The target is a hydrolase from Bacillales: MKEISAGGVVYRRNGDALELLMIEDRYSKWTLAKGKKEPGETDEETALREIEEETGVRGRIIAKLETVHYRYFHPKHGDVDKEVHYYLVEARSDDVTPQLSEITKAVWLPVNKAWQLQKEEGYDNNRSVIWKALNRLGVQPS

The starting design is an 82-residue minibinder: GLSEAERMQELKDDVQDNAYEKLAKKTTDRKIPYFIFEKIEELTNLTFSKYPSVSELTGKKLNEILEAVIERVEELVKEKFQ

Backbone model:
Amino acid sequence: MKEISAGGVVYRRNGDALELLMIEDRYSKWTLAKGKKEPGETDEETALREIEEETGVRGRIIAKLETVHYRYFHPKHGDVDKEVHYYLVEARSDDVTPQLSEITKAVWLPVNKAWQLQKEEGYDNNRSVIWKALNRLGVQPS
Amino acid sequence: GLSEAERMQELKDDVQDNAYEKLAKKTTDRKIPYFIFEKIEELTNLTFSKYPSVSELTGKKLNEILEAVIERVEELVKEKFQ
Repeated sequence: MKEISAGGVVYRRNGDALELLMIEDRYSKWTLAKGKKEPGETDEETALREIEEETGVRGRIIAKLETVHYRYFHPKHGDVDKEVHYYLVEARSDDVTPQLSEITKAVWLPVNKAWQLQKEEGYDNNRSVIWKALNRLGVQPS
Repeated sequence: GLSEAERMQELKDDVQDNAYEKLAKKTTDRKIPYFIFEKIEELTNLTFSKYPSVSELTGKKLNEILEAVIERVEELVKEKFQ
């Protein structure tokens, strides 16, 4: 069984401040918007649709950041092969409307705060994705 | 929408899936995944029976349950398969 998902790091400029869209999931972990690809979609279309569905934010694809792969065996599904395609996404709208069936919060955070939140309350496998986003944006988090 | 019982079952299913995914990535032995699946189900059924309402399962509590299930199953796997 192969499962393809897509999502991304969404950014905006708020005056001189560069901000990232961070979401809190049902486990109170901070993460990135992503979701499963639907029939007929490209990976980029999936990323933009899932970002808008989960957060209300419309975006534009800027760059591919990373593909995260992993595999395991499931007693009911056999061999499972999962991949997540992560993109850097520029926000084309500002208003946030979190999809509460999936996440608990979505907030715009300055990049240094977003990076700290990822380190303290995020998933380890998202760290490289966010790092690559910041690098592409010309920012080195401390 | 969903009833209280349906919401509780949805949370339990999600914890089971998440725990399974995290544990199953650590092994290539196909007997171990069947053991993991069984123990996750047993532990989550017992644990969730303690909570009468979804409102008691806040995000941090749900994460605590997930981590405890993962940790306990890891112990059981070591005891069984060394």

The site on the target includes loop residues Arg26, Tyr27, Pro75 and Lys76, and strand residues Ser28, Lys29, Tyr70 to His74, Asp79 and Lys82. Three binder helices face it. All structures and binding effects here are computed, not measured. Each trial makes substitutions in the current lead, the best binder so far, and is judged against it.

Problem 1. Is Gly59Pro expected to enhance or reduce affinity?

Solution. It is expected to reduce it. Gly59, in helix 3, only grazes target Arg26, Tyr27 and Ser28. Proline packs against all three, but binder Leu62 loses its contact with Arg26, so the rigid ring may gain its contacts at a neighbour's expense.

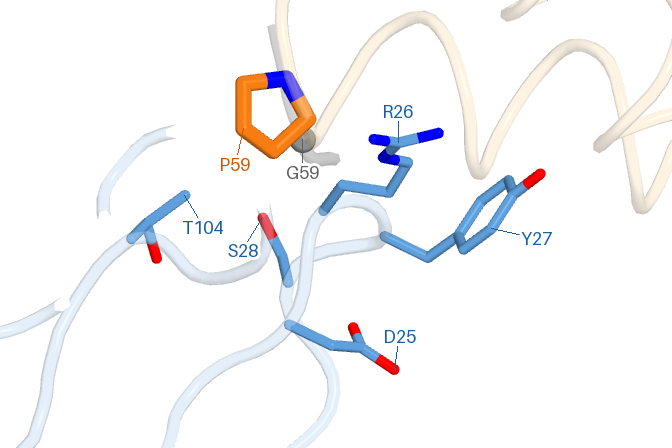
Gly59Pro beside target Arg26, Tyr27 and Ser28, with the old residue gray, the new one orange and the target's residues blue. Here and below, any dashes link polar atoms that lie close in one sampled model; the description keeps to bonds found in a majority of the models.

Problem 2. Is Glu21Asn neutral as far as binding goes?

Solution. No, it is predicted to be detrimental. Glu21, in helix 1, hydrogen-bonds to target Tyr70, forms a salt bridge with Lys82, and packs against both and Tyr72. The shorter, uncharged asparagine makes only a hydrogen bond to Tyr72. Lost charge pairing and packing probably explain the cost.

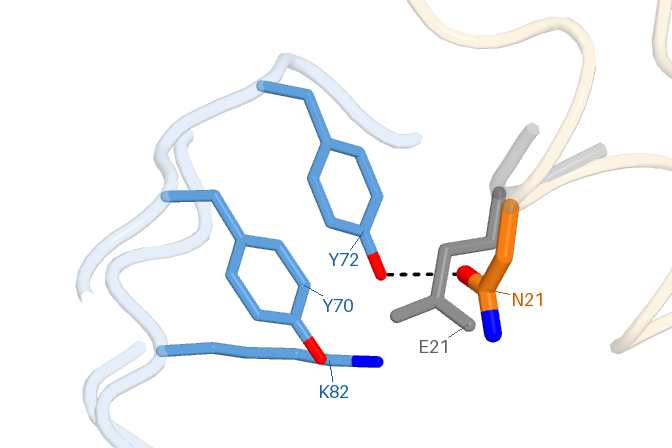
Glu21Asn with target Tyr70, Tyr72 and Lys82.

Problem 3. Say we put Leu62Gln into the binder. Gain, loss, or no real change in binding?

Solution. A large predicted loss. Leu62, in helix 3, rests against target Arg26 and Tyr27, whereas the glutamine variant cannot be placed reliably on the target. This spot appears to need a nonpolar side chain.

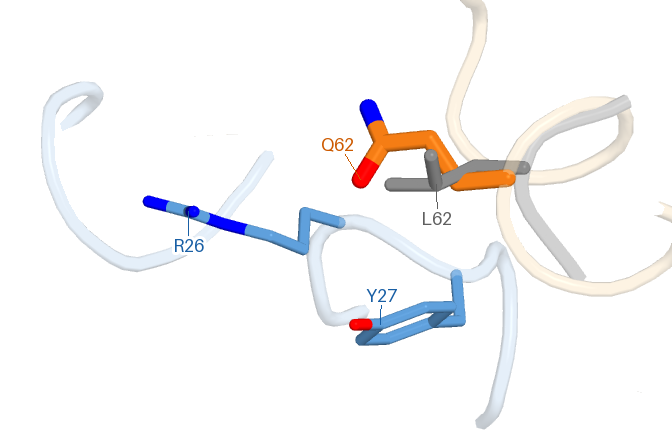
Leu62Gln overlaid on the earlier pose, with target Arg26 and Tyr27.

Problem 4. Sort Asn63Ile into one of three bins: stronger binder, weaker binder, or no change.

Solution. A much weaker binder, as modelled. Asn63, in helix 3, packs against target Tyr27. Isoleucine hardly reaches that ring, and binder Leu62 loses contact with target Arg26. Branching close to the backbone may fit poorly here.

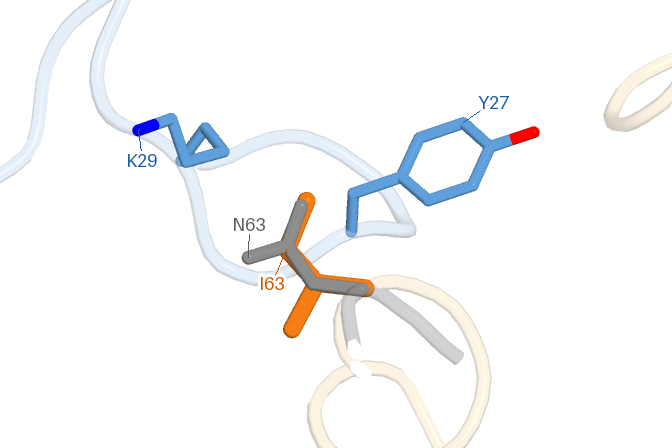
Asn63Ile with target Tyr27 and Lys29.

Problem 5. Is the Leu66Phe variant a poorer binder than the current lead?

Solution. Yes, it is predicted to be far poorer. Leu66, in helix 3, also lies against target Tyr27, and with phenylalanine no dependable binding arrangement emerges. The ring is hydrophobic too, but may be too bulky.

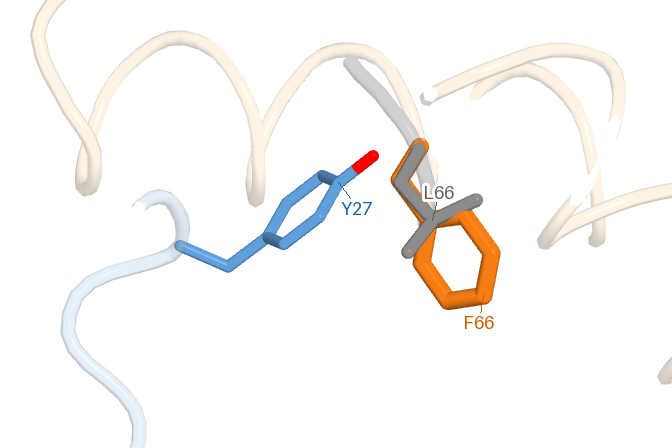
Leu66Phe overlaid on the earlier pose, with target Tyr27.

Problem 6. Is Lys25Thr expected to enhance or reduce affinity?

Solution. It is expected to enhance it, and the variant becomes the current lead. Lys25, in helix 1, touches target Tyr70 and Tyr72. Threonine keeps only Tyr72, and binder Glu21 also lets go of Tyr70. These losses do not explain the gain, but suggest that contact with Tyr70 is dispensable.

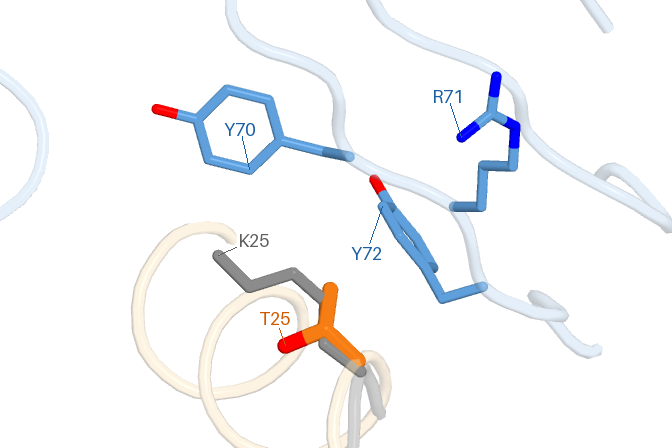
Lys25Thr with target Tyr70, Arg71 and Tyr72.

Problem 7. Is Tyr34Met + Gly59Leu a neutral change for binding?

Solution. No, it is computed to be highly detrimental, leaving the binder's placement uncertain. In the current lead, Tyr34 of helix 2 covers target Phe73 and Pro75, while Gly59 skims the target's Arg26 loop. Losing the aromatic ring, crowding the loop or both could be responsible.

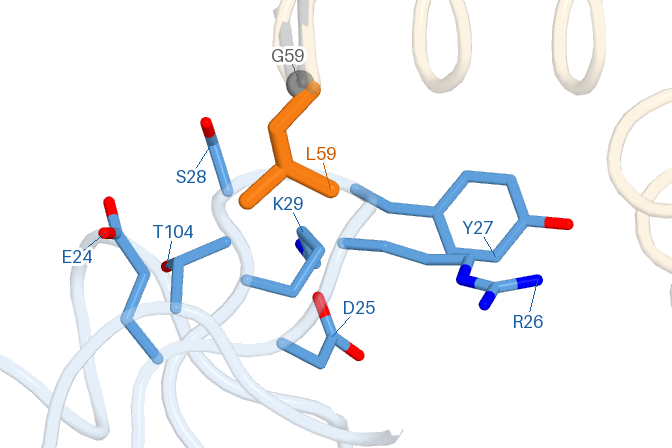
Gly59Leu overlaid on the earlier pose, with target Arg26, Tyr27 and Ser28.

Problem 8. Say we introduce Asn18Ser. Gain, loss, or no real change in binding?

Solution. A predicted loss. In the current lead, Asn18 of helix 1 hydrogen-bonds to target Tyr27. Serine only brushes that residue, and is probably too short to keep the bond.

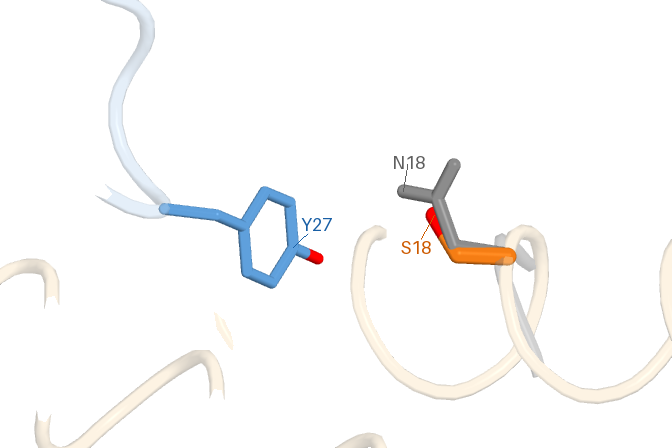
Asn18Ser with target Tyr27.

Problem 9. Where does Leu46Glu belong: stronger binder, weaker binder, or no change?

Solution. Weaker binder, by prediction. Neither residue at this helix 2 position contacts the target steadily, yet the interface shifts. Binder Asp17, Asn18 and Glu21 gain contacts, while Tyr20 loses its hydrogen bond to the backbone of target Phe73, and binder Thr25 and Arg30 lose packing. The new charge may disturb how the helices sit together.

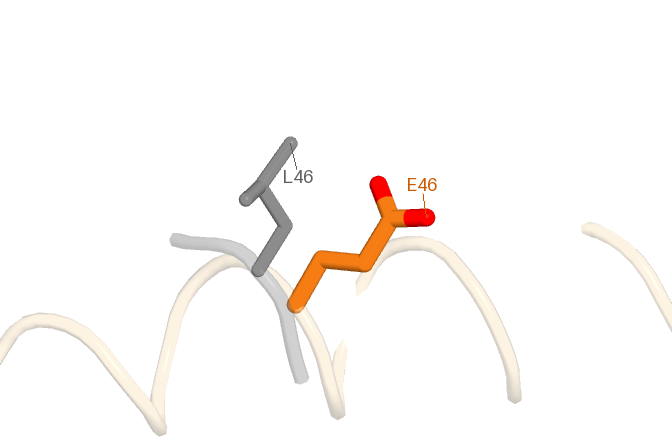
Leu46Glu, with no target residue near enough to draw.

Problem 10. Is the Asn18Ser + Leu66Ile variant a poorer binder than the current lead?

Solution. Yes, far poorer in the prediction. Both original residues contact target Tyr27, and the variant finds no convincing position on the target. Asn18Ser alone costs less, which suggests that isoleucine's different branching adds to the damage, though Leu66Ile is not tested separately.

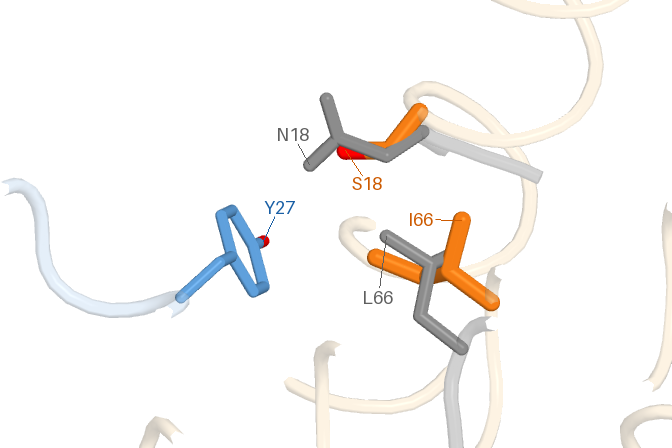
Asn18Ser + Leu66Ile with target Tyr27.

Problem 11. Is Phe37Tyr expected to enhance or reduce affinity?

Solution. It is expected to do neither, so Phe37 stays. Either ring at this helix 2 position packs against target His74, Pro75 and Lys76. Tyrosine adds a hydrogen bond to Lys76, which may merely replace bonds to water.

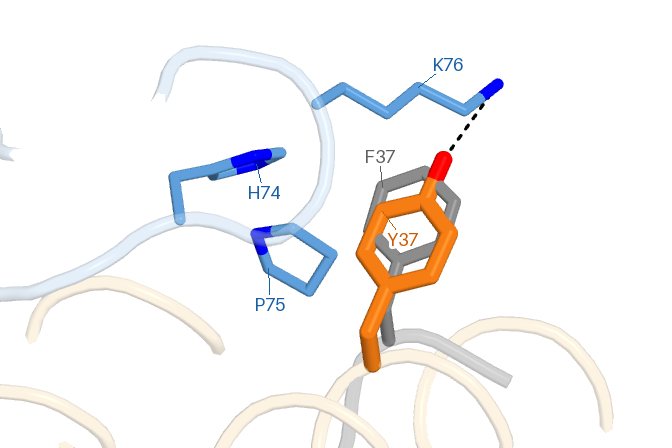
Phe37Tyr with target His74, Pro75 and Lys76.

Problem 12. Say we build in Arg30Val. Gain, loss, or no real change in binding?

Solution. A large computed loss. Arg30, in helix 2, lies against target Phe73 and forms a salt bridge with Asp79. Valine holds no lasting contact with the target, presumably lacking both the reach and the charge.

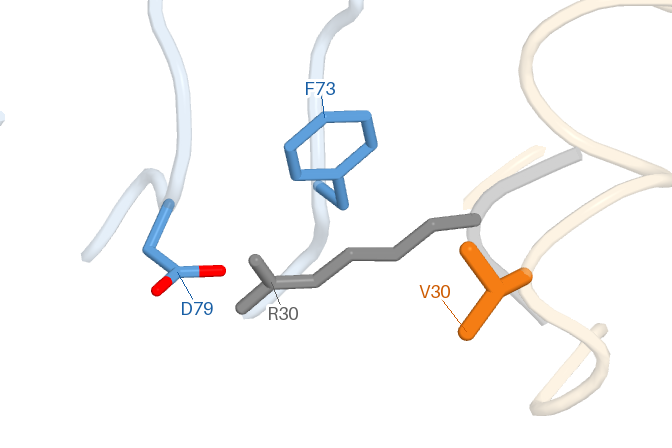
Arg30Val with target Phe73 and Asp79.

Problem 13. Sort Leu66Met: stronger binder, weaker binder, or no change.

Solution. Weaker binder, as modelled. Methionine still packs against target Tyr27, so the contacts alone do not explain it. Taken with the phenylalanine and isoleucine variants, this suggests that leucine's particular shape matters beyond its hydrophobicity.

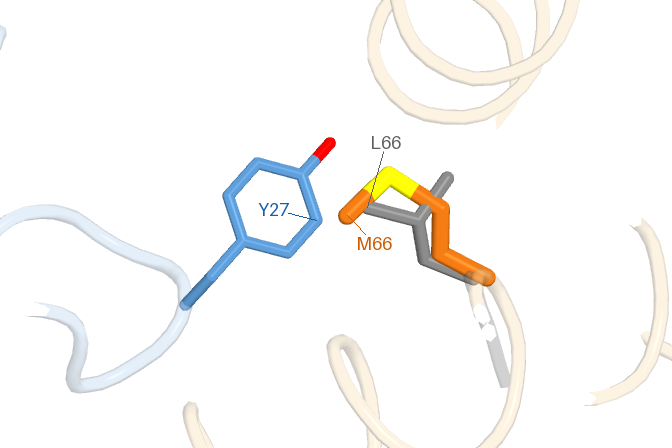
Leu66Met with target Tyr27.

Problem 14. Is the Leu11Glu + Asn18Trp variant a poorer binder than the current lead?

Solution. Yes, it is predicted to be much poorer, and no trustworthy complex emerges. In helix 1, the pair replaces the leucine that packs against target Arg26 and the asparagine that bonds to target Tyr27. Either the added charge or the added bulk could be at fault, and this trial cannot separate them.

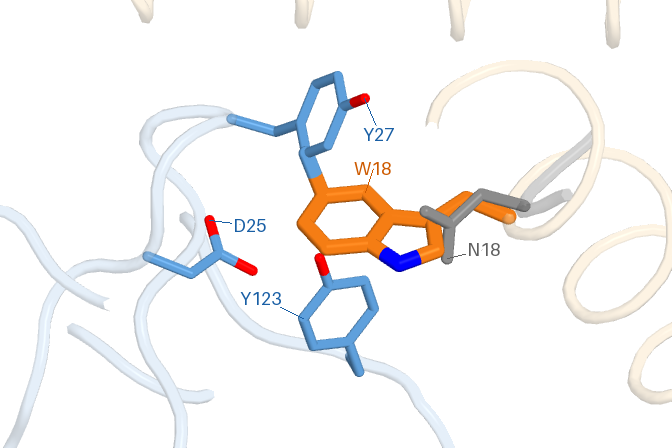
Asn18Trp with target Asp25, Tyr27 and Tyr123.

Problem 15. Is Tyr20Phe + Arg30Lys expected to enhance or reduce affinity?

Solution. It is expected to enhance it, and both substitutions join Lys25Thr in the current lead. Phe20, in helix 1, keeps tyrosine's packing against target Tyr72, His74 and Pro75 but gives up the hydrogen bond to the Phe73 backbone. Binder Lys30 preserves arginine's contact with target Phe73 and its salt bridge with Asp79. The hydroxyl thus seems unnecessary, but these contacts do not account for the gain, and neither substitution can be credited alone.

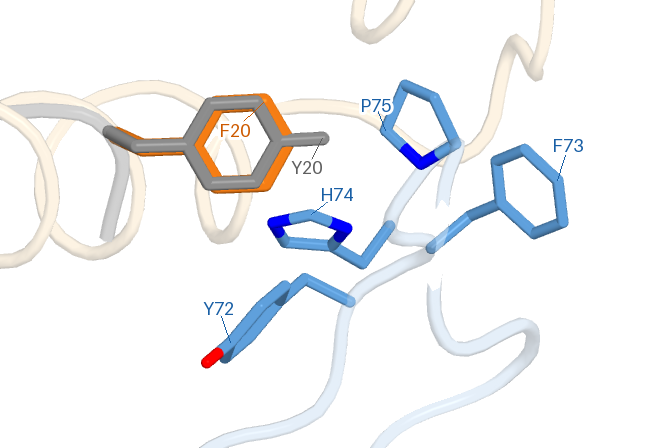
Tyr20Phe with target Tyr72, Phe73, His74 and Pro75.

Problem 16. Is Phe20Gln neutral as far as binding goes?

Solution. No, it is predicted to be severely detrimental. Phe20 sits against target Tyr72, His74 and Pro75, whereas the glutamine variant has no well-defined bound position. Since tyrosine and phenylalanine both serve here, this cluster of rings probably favors an aromatic partner.

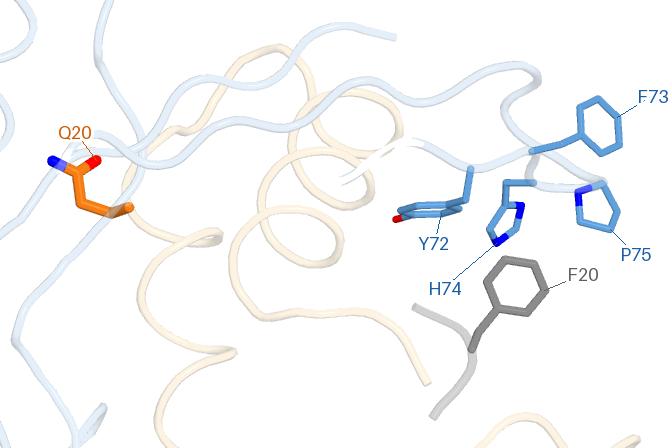
Phe20Gln overlaid on the earlier pose, with target Tyr72, Phe73, His74 and Pro75.

The best design overall carries Tyr20Phe + Lys25Thr + Arg30Lys and is predicted to bind far better than the start, with a confidently modelled interface: GLSEAERMQELKDDVQDNAFEKLATKTTDKKIPYFIFEKIEELTNLTFSKYPSVSELTGKKLNEILEAVIERVEELVKEKFQ

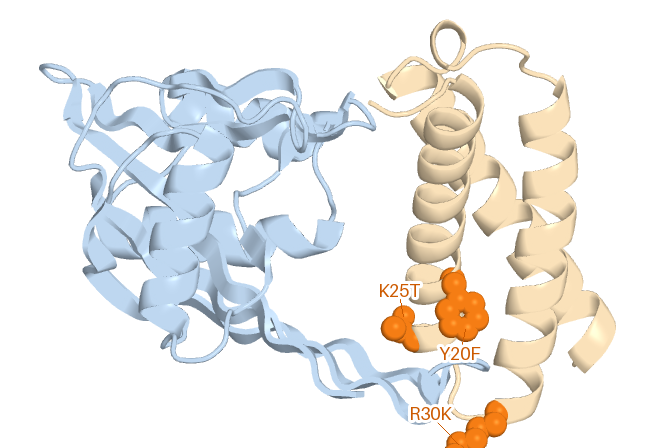
The final complex, with the target pale blue, the binder pale orange and the side chains of Tyr20Phe + Lys25Thr + Arg30Lys as orange spheres.

The predictions favor a binder that holds two patches of this target. Around target Arg26 and Tyr27, they favor a close fit from binder Leu11, Val15, Leu62, Asn63 and Leu66. Binder Asp14 and Asn18 hydrogen-bond to that tyrosine, Asp14 also pairs with the arginine, and position 59 does best as glycine among the residues tried.

Along target Tyr72 to Lys76, they favor aromatic rings at binder positions 20, 37 and probably 34, supported by Ala24, Pro33 and threonine rather than lysine at 25. Complementary charges flank this patch: glutamate at 21 for target Lys82, and a long, positive side chain at 30 for target Asp79.

They weigh against polar replacements for binder Phe20 or Leu62, reshaping the side chains around target Tyr27, removing either flanking salt bridge, and placing a negative charge at binder position 46. An extra contact or hydrogen bond does not by itself improve predicted binding.